Student: An isoleucine on a loop stands out in the largely helical site on our target, a putative sensory transduction regulator from Orbus, possibly just one domain of it.

The target sequence is: MTELSQIAQWLNKMNVDFYQDEDDFTIHLSYLQKIDGIYEAKIELIDDILKVVITAQIKLSAIISLMAELSQINQSIYFTKIYLDIVDDSEPKIIFTYAIHAADDLTFNQFSLSLASVEEEALQVIGELNSCELLNNKCRDTHQSIVPLVFH

The starting minibinder, 94 residues long, is: PSEEELKERALRLFLKKVESDPELRRKFERLGPLEVRVVKVKDLGPGGRLLANVRVRFENAPIPHEFLIFVDAKGEVAVLSEREISEEEFAENN

Co-folded model of the target and the binder:
């Protein structure tokens, strides 16, 4: 039986930043939420299912093109399920999820590989969307530097 | 580790990937790298997990390129995306 405290121990072993929600089933992956274009990154453990969720906020103008490309995007990835959360006039989101059984035999190595797979697939798509200016990144200042400090 | 150390590691692992990956090696041999810079690195976790931007000026390409890479826990590099960038963008540290 894998418990949320075990997941937290593994994240500590990886020396990554996270915090537990006030609920008993959610860990927030703050080290990923710092990545430009990521709205939310978390792990949920409910009914012996461990689910990694990475969320990016997209522009309203990106919804139709992403709906048209979603099947192709999903074909380009292997582990992660991708869907759009497009509730009207709210902040539309693209959501990356990966769920695994955690009842027995989940090891640190299996956890680490699963997390890496989600990170790679989500970061690939998020990076590509960001390069195409489809993400709602709160004013684009995370990719602009007006001070080329190293190379004046 | 310092930012400089992470950039040095990201550059070393990126170049190792170019040498070890036949498609990237062939591309770099054809295009002729003149300058390769890591302009930004983000430590994503223990064991060398990181996100990095690598800018490359090529002899045989009209404009510079930018690679987005993920370094996994084993130090291997995945090139997550590649796009063309302006000369001004190439010169900037970001």
């Amino acid at each position: 039986m894998t418990e949320l405290s075990q997941i937290a121990q593994w994240l500590n072993k990886m020396n990554v930043d996270f915090y537990q929600d006030e609920d008993d089933f959610t860990i927030h992956l703050s080290y990923l939420q710092k990545i430009d274009g990521i709205y939310e990154a978390k792990i949920e453990l409910i009914d012996d299912i461990l689910k990694v969720v990475i969320t990016a906020q997209i522009k309203l103008s990106a919804i139709i093109s992403l709906m048209a490309e979603l099947s192709q995007i999903n074909q380009s990835i292997y582990f992660t399920k991708i869907y759009l959360d497009i509730v009207d006039d709210s902040e539309p989101k693209i959501i990356f999820t990966y769920a695994i059984h955690a009842a027995d035999d989940l090891t640190f190595n299996q956890f680490s590989l699963s997390l890496a797979s989600v990170e790679e697939e989500a970061l690939q798509v998020i990076g590509e969307l960001n390069s195409c200016e489809l993400l709602n990144n709160k004013c684009r200042d995370t990719h602009q530097s007006i001070v080329p400090l190293v190379f004046h | 580790p310092s930012e400089e150390e992470l950039k040095e590691r990201a550059l070393r692992l990126f170049l190792k990937k170019v040498e070890s990956d036949p498609e990237l090696r062939r591309k770099f041999e054809r295009l002729g790298p003149l300058e390769v810079r890591v302009v930004k690195v983000k430590d994503l976790g223990p064991g060398g997990r990181l996100l990095a931007n690598v800018r490359v000026r090529f002899e045989n390409a009209p404009i510079p390129h930018e690679f987005l890479i993920f370094v996994d826990a084993k130090g291997e590099v995945a090139v997550l995306s590649e796009r063309e960038i302006s000369e001004e963008e190439f010169a900037e540290n970001n």

Tutor: Every structure and outcome here is computed, and none has been checked by experiment. Each substitution is in the binder, and each design is compared with the current lead, initially this starting sequence.

Student: Binder L80, on strand 4, rests against target L123 and Q124. What does L80N do?

Tutor: Predicted affinity is lower, and the model finds no reliable placement for the binder. In this setting, leucine's nonpolar contact probably helps seat the strand.

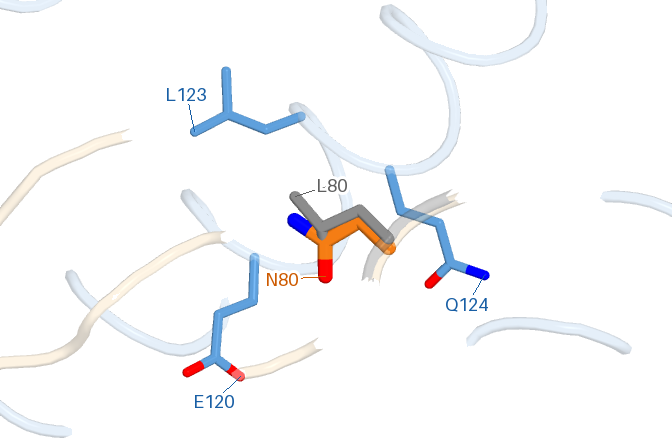
L80N laid onto the earlier pose near target E120, L123 and Q124, with the old side chain gray, the new one orange and target residues blue. In every panel, a dashed line is a polar contact in that particular model; a bond that most other predictions lack is treated as absent in the text.

Student: And K42N, on strand 1, where the lysine lies against target I35?

Tutor: It is predicted to improve binding and becomes the current lead. N42 still meets I35, but the binder shifts: its K40 hydrogen-bonds to the target's K34 backbone, L44 reaches target Y31, and L51 meets I35. The shorter, neutral side chain may let its neighbours settle closer.

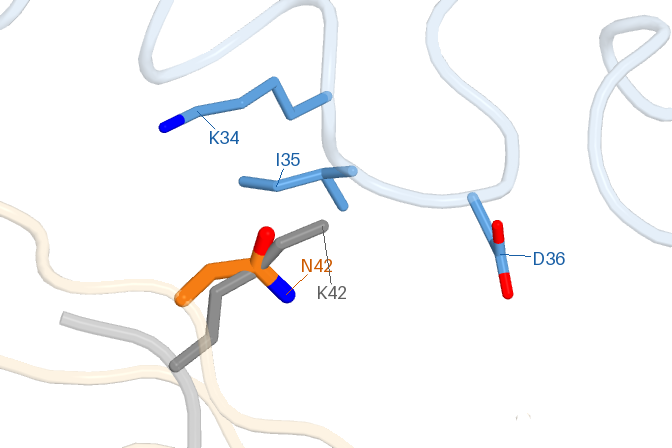
K42N beside target K34, I35 and D36.

Student: What about L51Y, V71I and R83S together? Binder L51 touches target I35 and L123, V71 has no stable contact, and R83 grazes target N130.

Tutor: Predicted affinity is higher, so all three carry forward. Their contacts stay much the same, but the pose moves and binder S81 hydrogen-bonds to target S131. Tyrosine may better fill the space between I35 and L123, though this design cannot separate the substitutions.

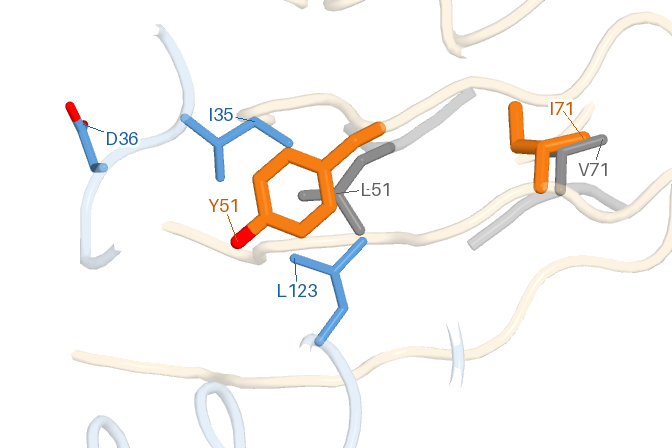
L51Y and V71I with target I35, D36 and L123.

Student: Now take L80N, S81G and S83R. Binder L80 contacts target L123 and Q124; S81 sits against target G127 and hydrogen-bonds to N130 and S131; S83 only brushes N130.

Tutor: This design is more likely to bind, by the model, and becomes the current lead. In a shifted pose, N80 hydrogen-bonds to the L123 backbone, touches Q124, and makes a backbone-to-backbone hydrogen bond with target E128. G81 skims G127 and S131, while R83 lies against target R140 despite their like charges. Binder R49 loses a salt bridge to target E120. Since L80N alone was unfavourable earlier, context matters: perhaps glycine lets the strand approach closely enough for asparagine to find partners.

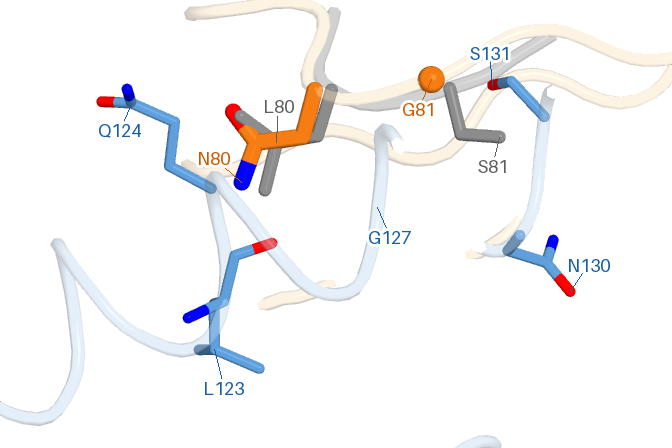
L80N and S81G with target L123, Q124, G127, N130 and S131.

Student: How do P46F, N53K and E82L fare? Binder P46 touches target M14, N53 hydrogen-bonds to target D36, and the E82 backbone bonds to target S131.

Tutor: They are predicted to impair binding. F46 touches M14 and target S112, K53 forms a salt bridge with D36, and L82 keeps the backbone bond. However, binder R83 and E89 both leave target R140, which may outweigh the local gains.

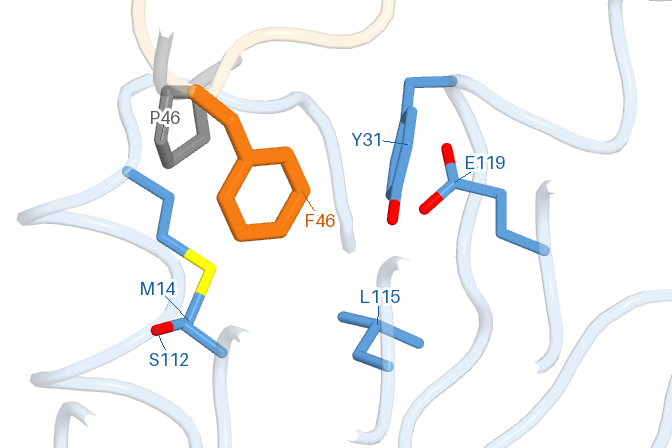
P46F among target M14, Y31, S112, L115 and E119.

Student: What of E66Q, F70R and R83Q? Binder E66 forms a salt bridge with target R140, R83 rests on that same arginine, and F70 lies against target E120.

Tutor: Predicted affinity is much lower, with no dependable pose. Removing both a charge pair and an aromatic surface could explain that, but no single substitution can be blamed.

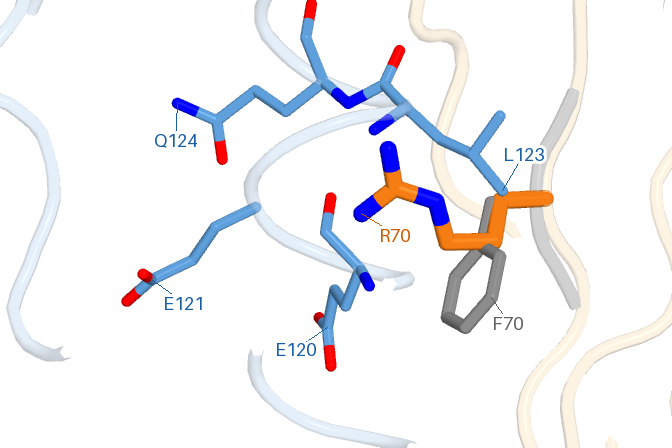
F70R laid onto the earlier pose near target E120, E121, L123 and Q124.

Student: Binder Y51 spans target I35 and L123. What happens with Y51L alone?

Tutor: By the model, the design is less likely to bind. Leucine keeps I35 but loses L123. Binder N53, L68 and E89 also lose their respective contacts with target D36, N130 and R140. This suggests that the larger ring helps hold the whole sheet in position.

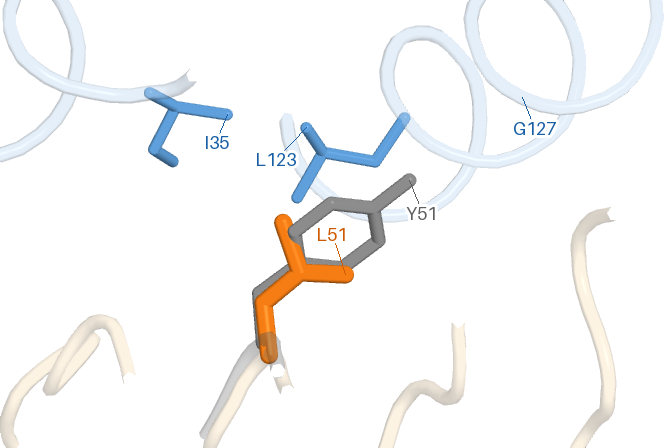
Y51L with target I35, L123 and G127.

Student: Consider P46G, R83D and E84I. Binder P46 meets target M14, R83 meets target R140, and E84 just reaches target E133.

Tutor: The combination is predicted to impair binding severely. D83 makes a salt bridge with R140 but sits near the negative E133. G46 has no lasting contact, and I84 grazes target Q144. As the pose shifts, binder R49 regains target E120 and binder E89 leaves R140. A floppier loop and the new repulsion may both contribute.

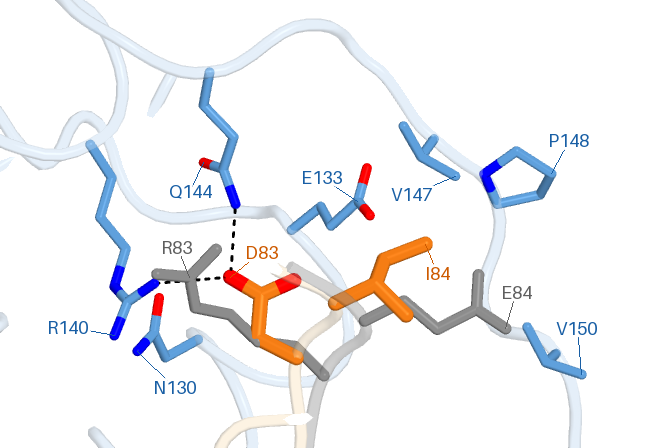
R83D and E84I with target N130, E133, R140, Q144, V147, P148 and V150.

Student: And E66F, replacing the binder glutamate that pairs with target R140?

Tutor: Predicted affinity is lower. F66 finds no steady partner. Binder R83 now rests on target S131 instead of R140, and binder N80 slips off target Q124. The negative charge probably helps hold R140 and offsets its closeness to R83.

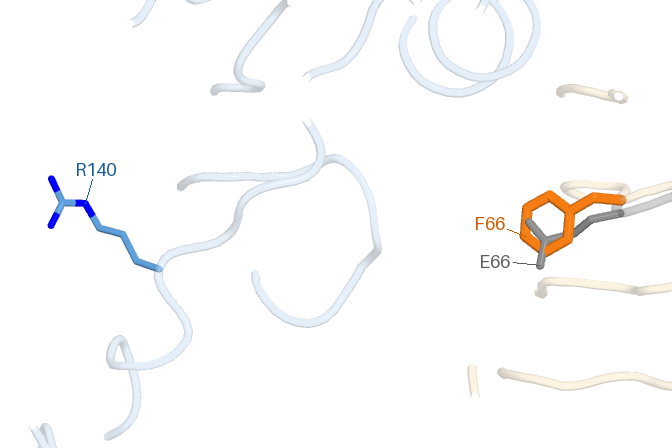
E66F beside target R140.

Student: What comes of N42V, L68V and E82Q? Binder N42 touches target I35, L68 touches target N130, and E82 has its backbone bond to target S131.

Tutor: The model rates this design less likely to bind. V42 and Q82 preserve those contacts, but V68 falls short of the target. Binder N80 loses its bond to the target's L123 backbone, and binder E66 approaches the like-charged target D36. Lost reach at 68 is a plausible cause, though it is not isolated.

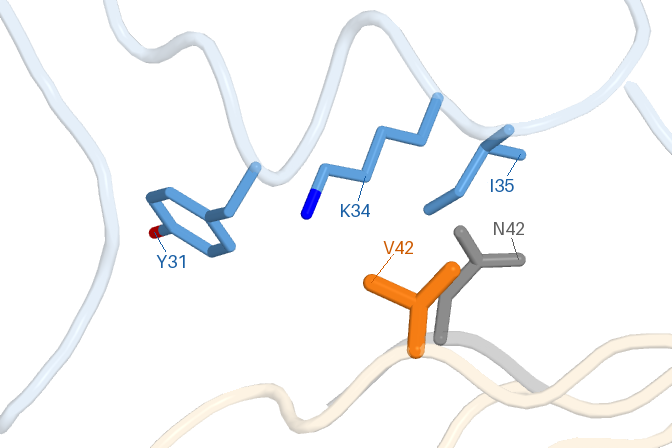
N42V near target Y31, K34 and I35.

Student: Binder G81 only skims target G127 and S131. What does G81Q do?

Tutor: Predicted affinity is far lower. Glutamine hydrogen-bonds to target N130 and lies against it and S131, but the binder moves. The backbone bonds from binder N80 to target E128 and from binder E82 to S131 disappear, as does binder L68's contact with N130. A side chain here seems to wedge the strand away from the helix.

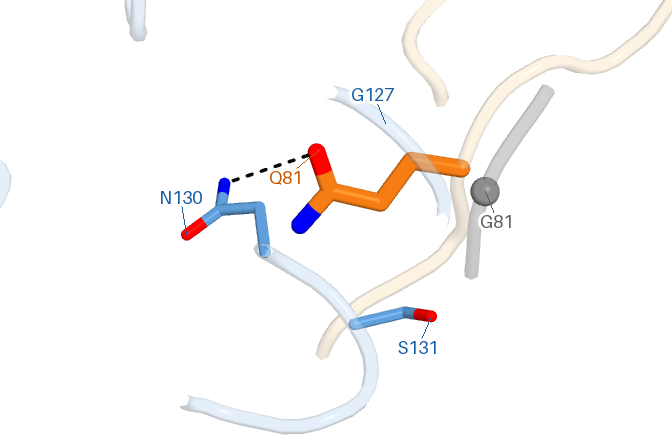
G81Q with target G127, N130 and S131.

Student: Suppose Y51L, N80L and G81W come together. Binder Y51 spans target I35 and L123, N80 engages target L123, Q124 and E128, and G81 brushes target G127 and S131.

Tutor: That design is far less likely to bind, by the model, and has no convincing placement. Tryptophan may crowd the close approach at 81, although Y51L is already unfavourable alone and the asparagine is gone too.

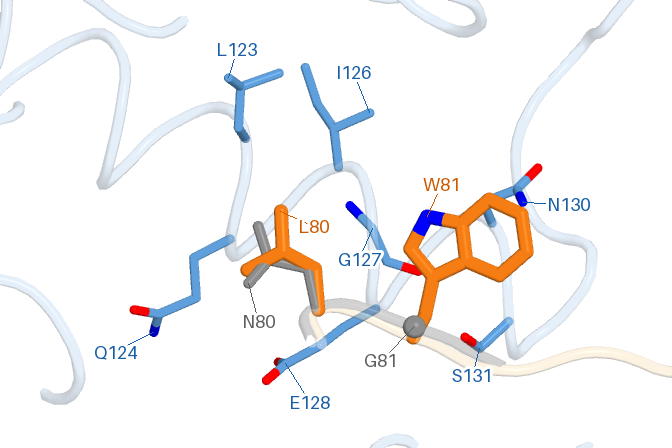
N80L and G81W laid onto the earlier pose near target L123, Q124, I126, G127, E128, N130 and S131.

Student: What about G45I? That binder glycine lightly touches target M14 and V16.

Tutor: It is predicted to impair binding greatly. I45 contacts M14, V16 and target Y31, and its backbone hydrogen-bonds to target E119. Meanwhile, binder L44 moves from Y31 to target L123, P46 leaves M14, and R83 stops resting on target R140. The contacts alone hardly explain so large a drop; a branched residue may distort the backbone entering the loop.

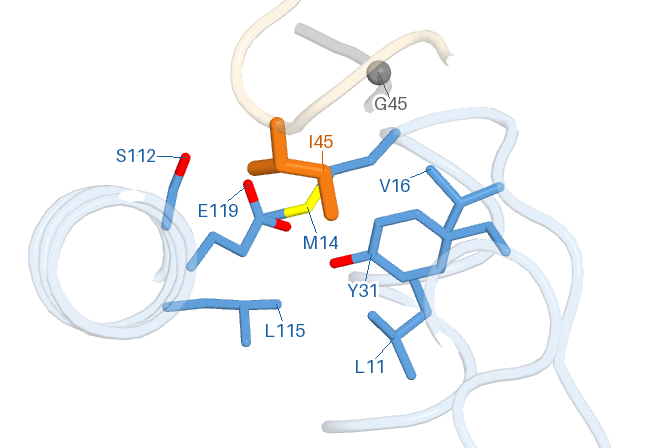
G45I among target L11, M14, V16, Y31, S112, L115 and E119.

Student: And G45A, P46A and E66Q? Binder G45 grazes target M14 and V16, P46 rests on M14, and E66 pairs with target R140.

Tutor: Here predicted affinity is lower. A45 touches target Y31 and L115 and makes a backbone bond to target E119, while A46 only skims M14 and target S112. Binder Q66 and R83 are both off R140. Binder L44 again trades Y31 for target L123, and R49 gains bonds to target E120 and the A116 backbone. The rearranged loop and losses at R140 may outweigh these additions.

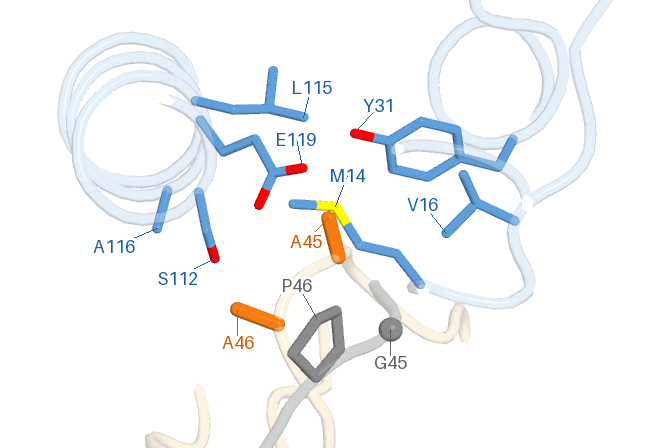
G45A and P46A with target M14, V16, Y31, S112, L115, A116 and E119.

Student: Binder R49 lies on target A116 and forms a salt bridge with target E119. How does R49T fare?

Tutor: The model makes binding much less likely and cannot settle on a pose. Threonine has neither arginine's reach nor its charge, so an anchor on this acidic helix is probably lost.

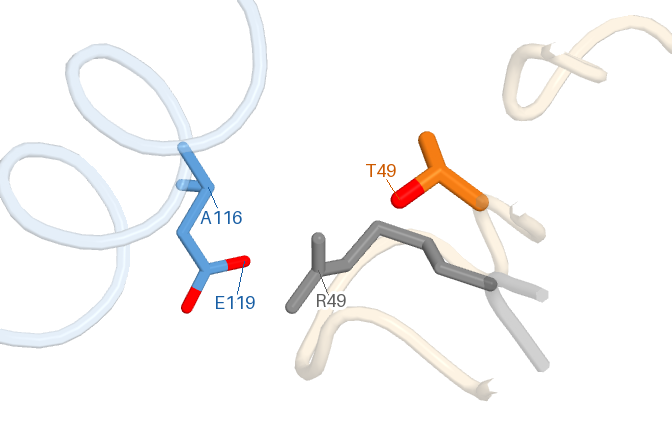
R49T with target A116 and E119.

Student: What about K40D, D43V and R49I? Binder K40 bonds to the target's K34 backbone and pairs with target D36, D43 brushes target Y31, and R49 engages target A116 and E119.

Tutor: Predicted affinity is much lower, and no trustworthy pose emerges. Losing R49 might suffice, given R49T, and an aspartate at 40 could also repel D36.

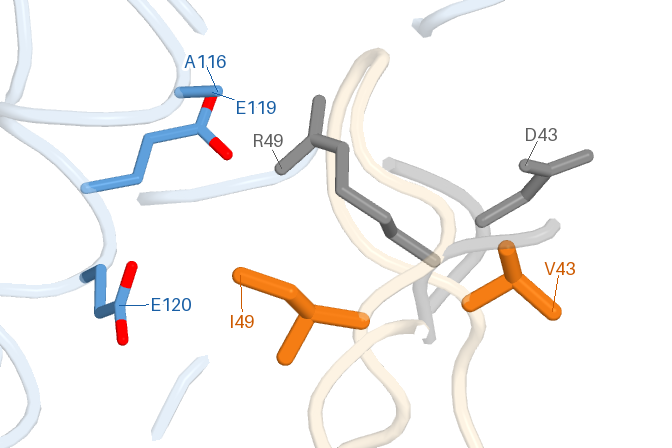
R49I and D43V with target A116, E119 and E120.

Student: Which design is best overall?

Tutor: The one carrying K42N, L51Y, V71I, L80N and S81G, with position 83 back to arginine. Its predicted affinity is far higher than the starting design's, and its interface is modelled with confidence.

Its sequence is: PSEEELKERALRLFLKKVESDPELRRKFERLGPLEVRVVKVNDLGPGGRLYANVRVRFENAPIPHEFLIFIDAKGEVAVNGEREISEEEFAENN

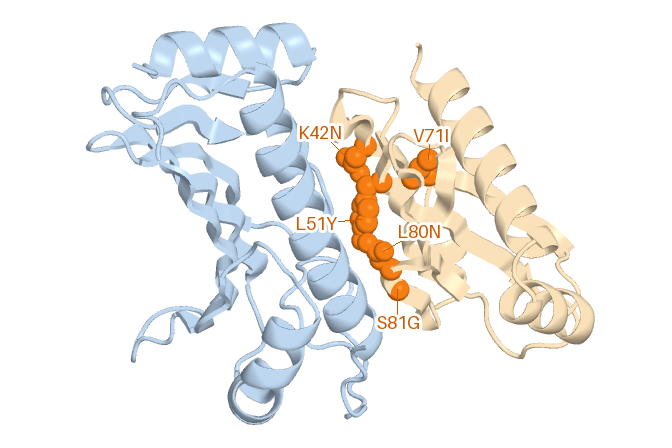
The final complex, with the target pale blue, the binder pale orange and side chains that differ from the start as orange spheres.

Student: So what does this target want from a binder?

Tutor: The predictions favor a sheet with well-placed charges: binder R49 against target E119, E66 against target R140 and, less certainly, K40 against target D36. Around target I35, they favor a short, neutral asparagine at binder position 42 and a tyrosine at 51 that also reaches target L123. Binder L44, P46, L68 and F70 supply nonpolar surface against target Y31, M14, N130 and E120, respectively, although none is tested alone.

They also favor glycine at binder positions 45 and 81, with asparagine at 80 when strand 4 can hydrogen-bond closely to the target helix. Avoid bulk at those glycines, loss of the charges at 49 and 66, and substitutions that gain a local contact while displacing their neighbours.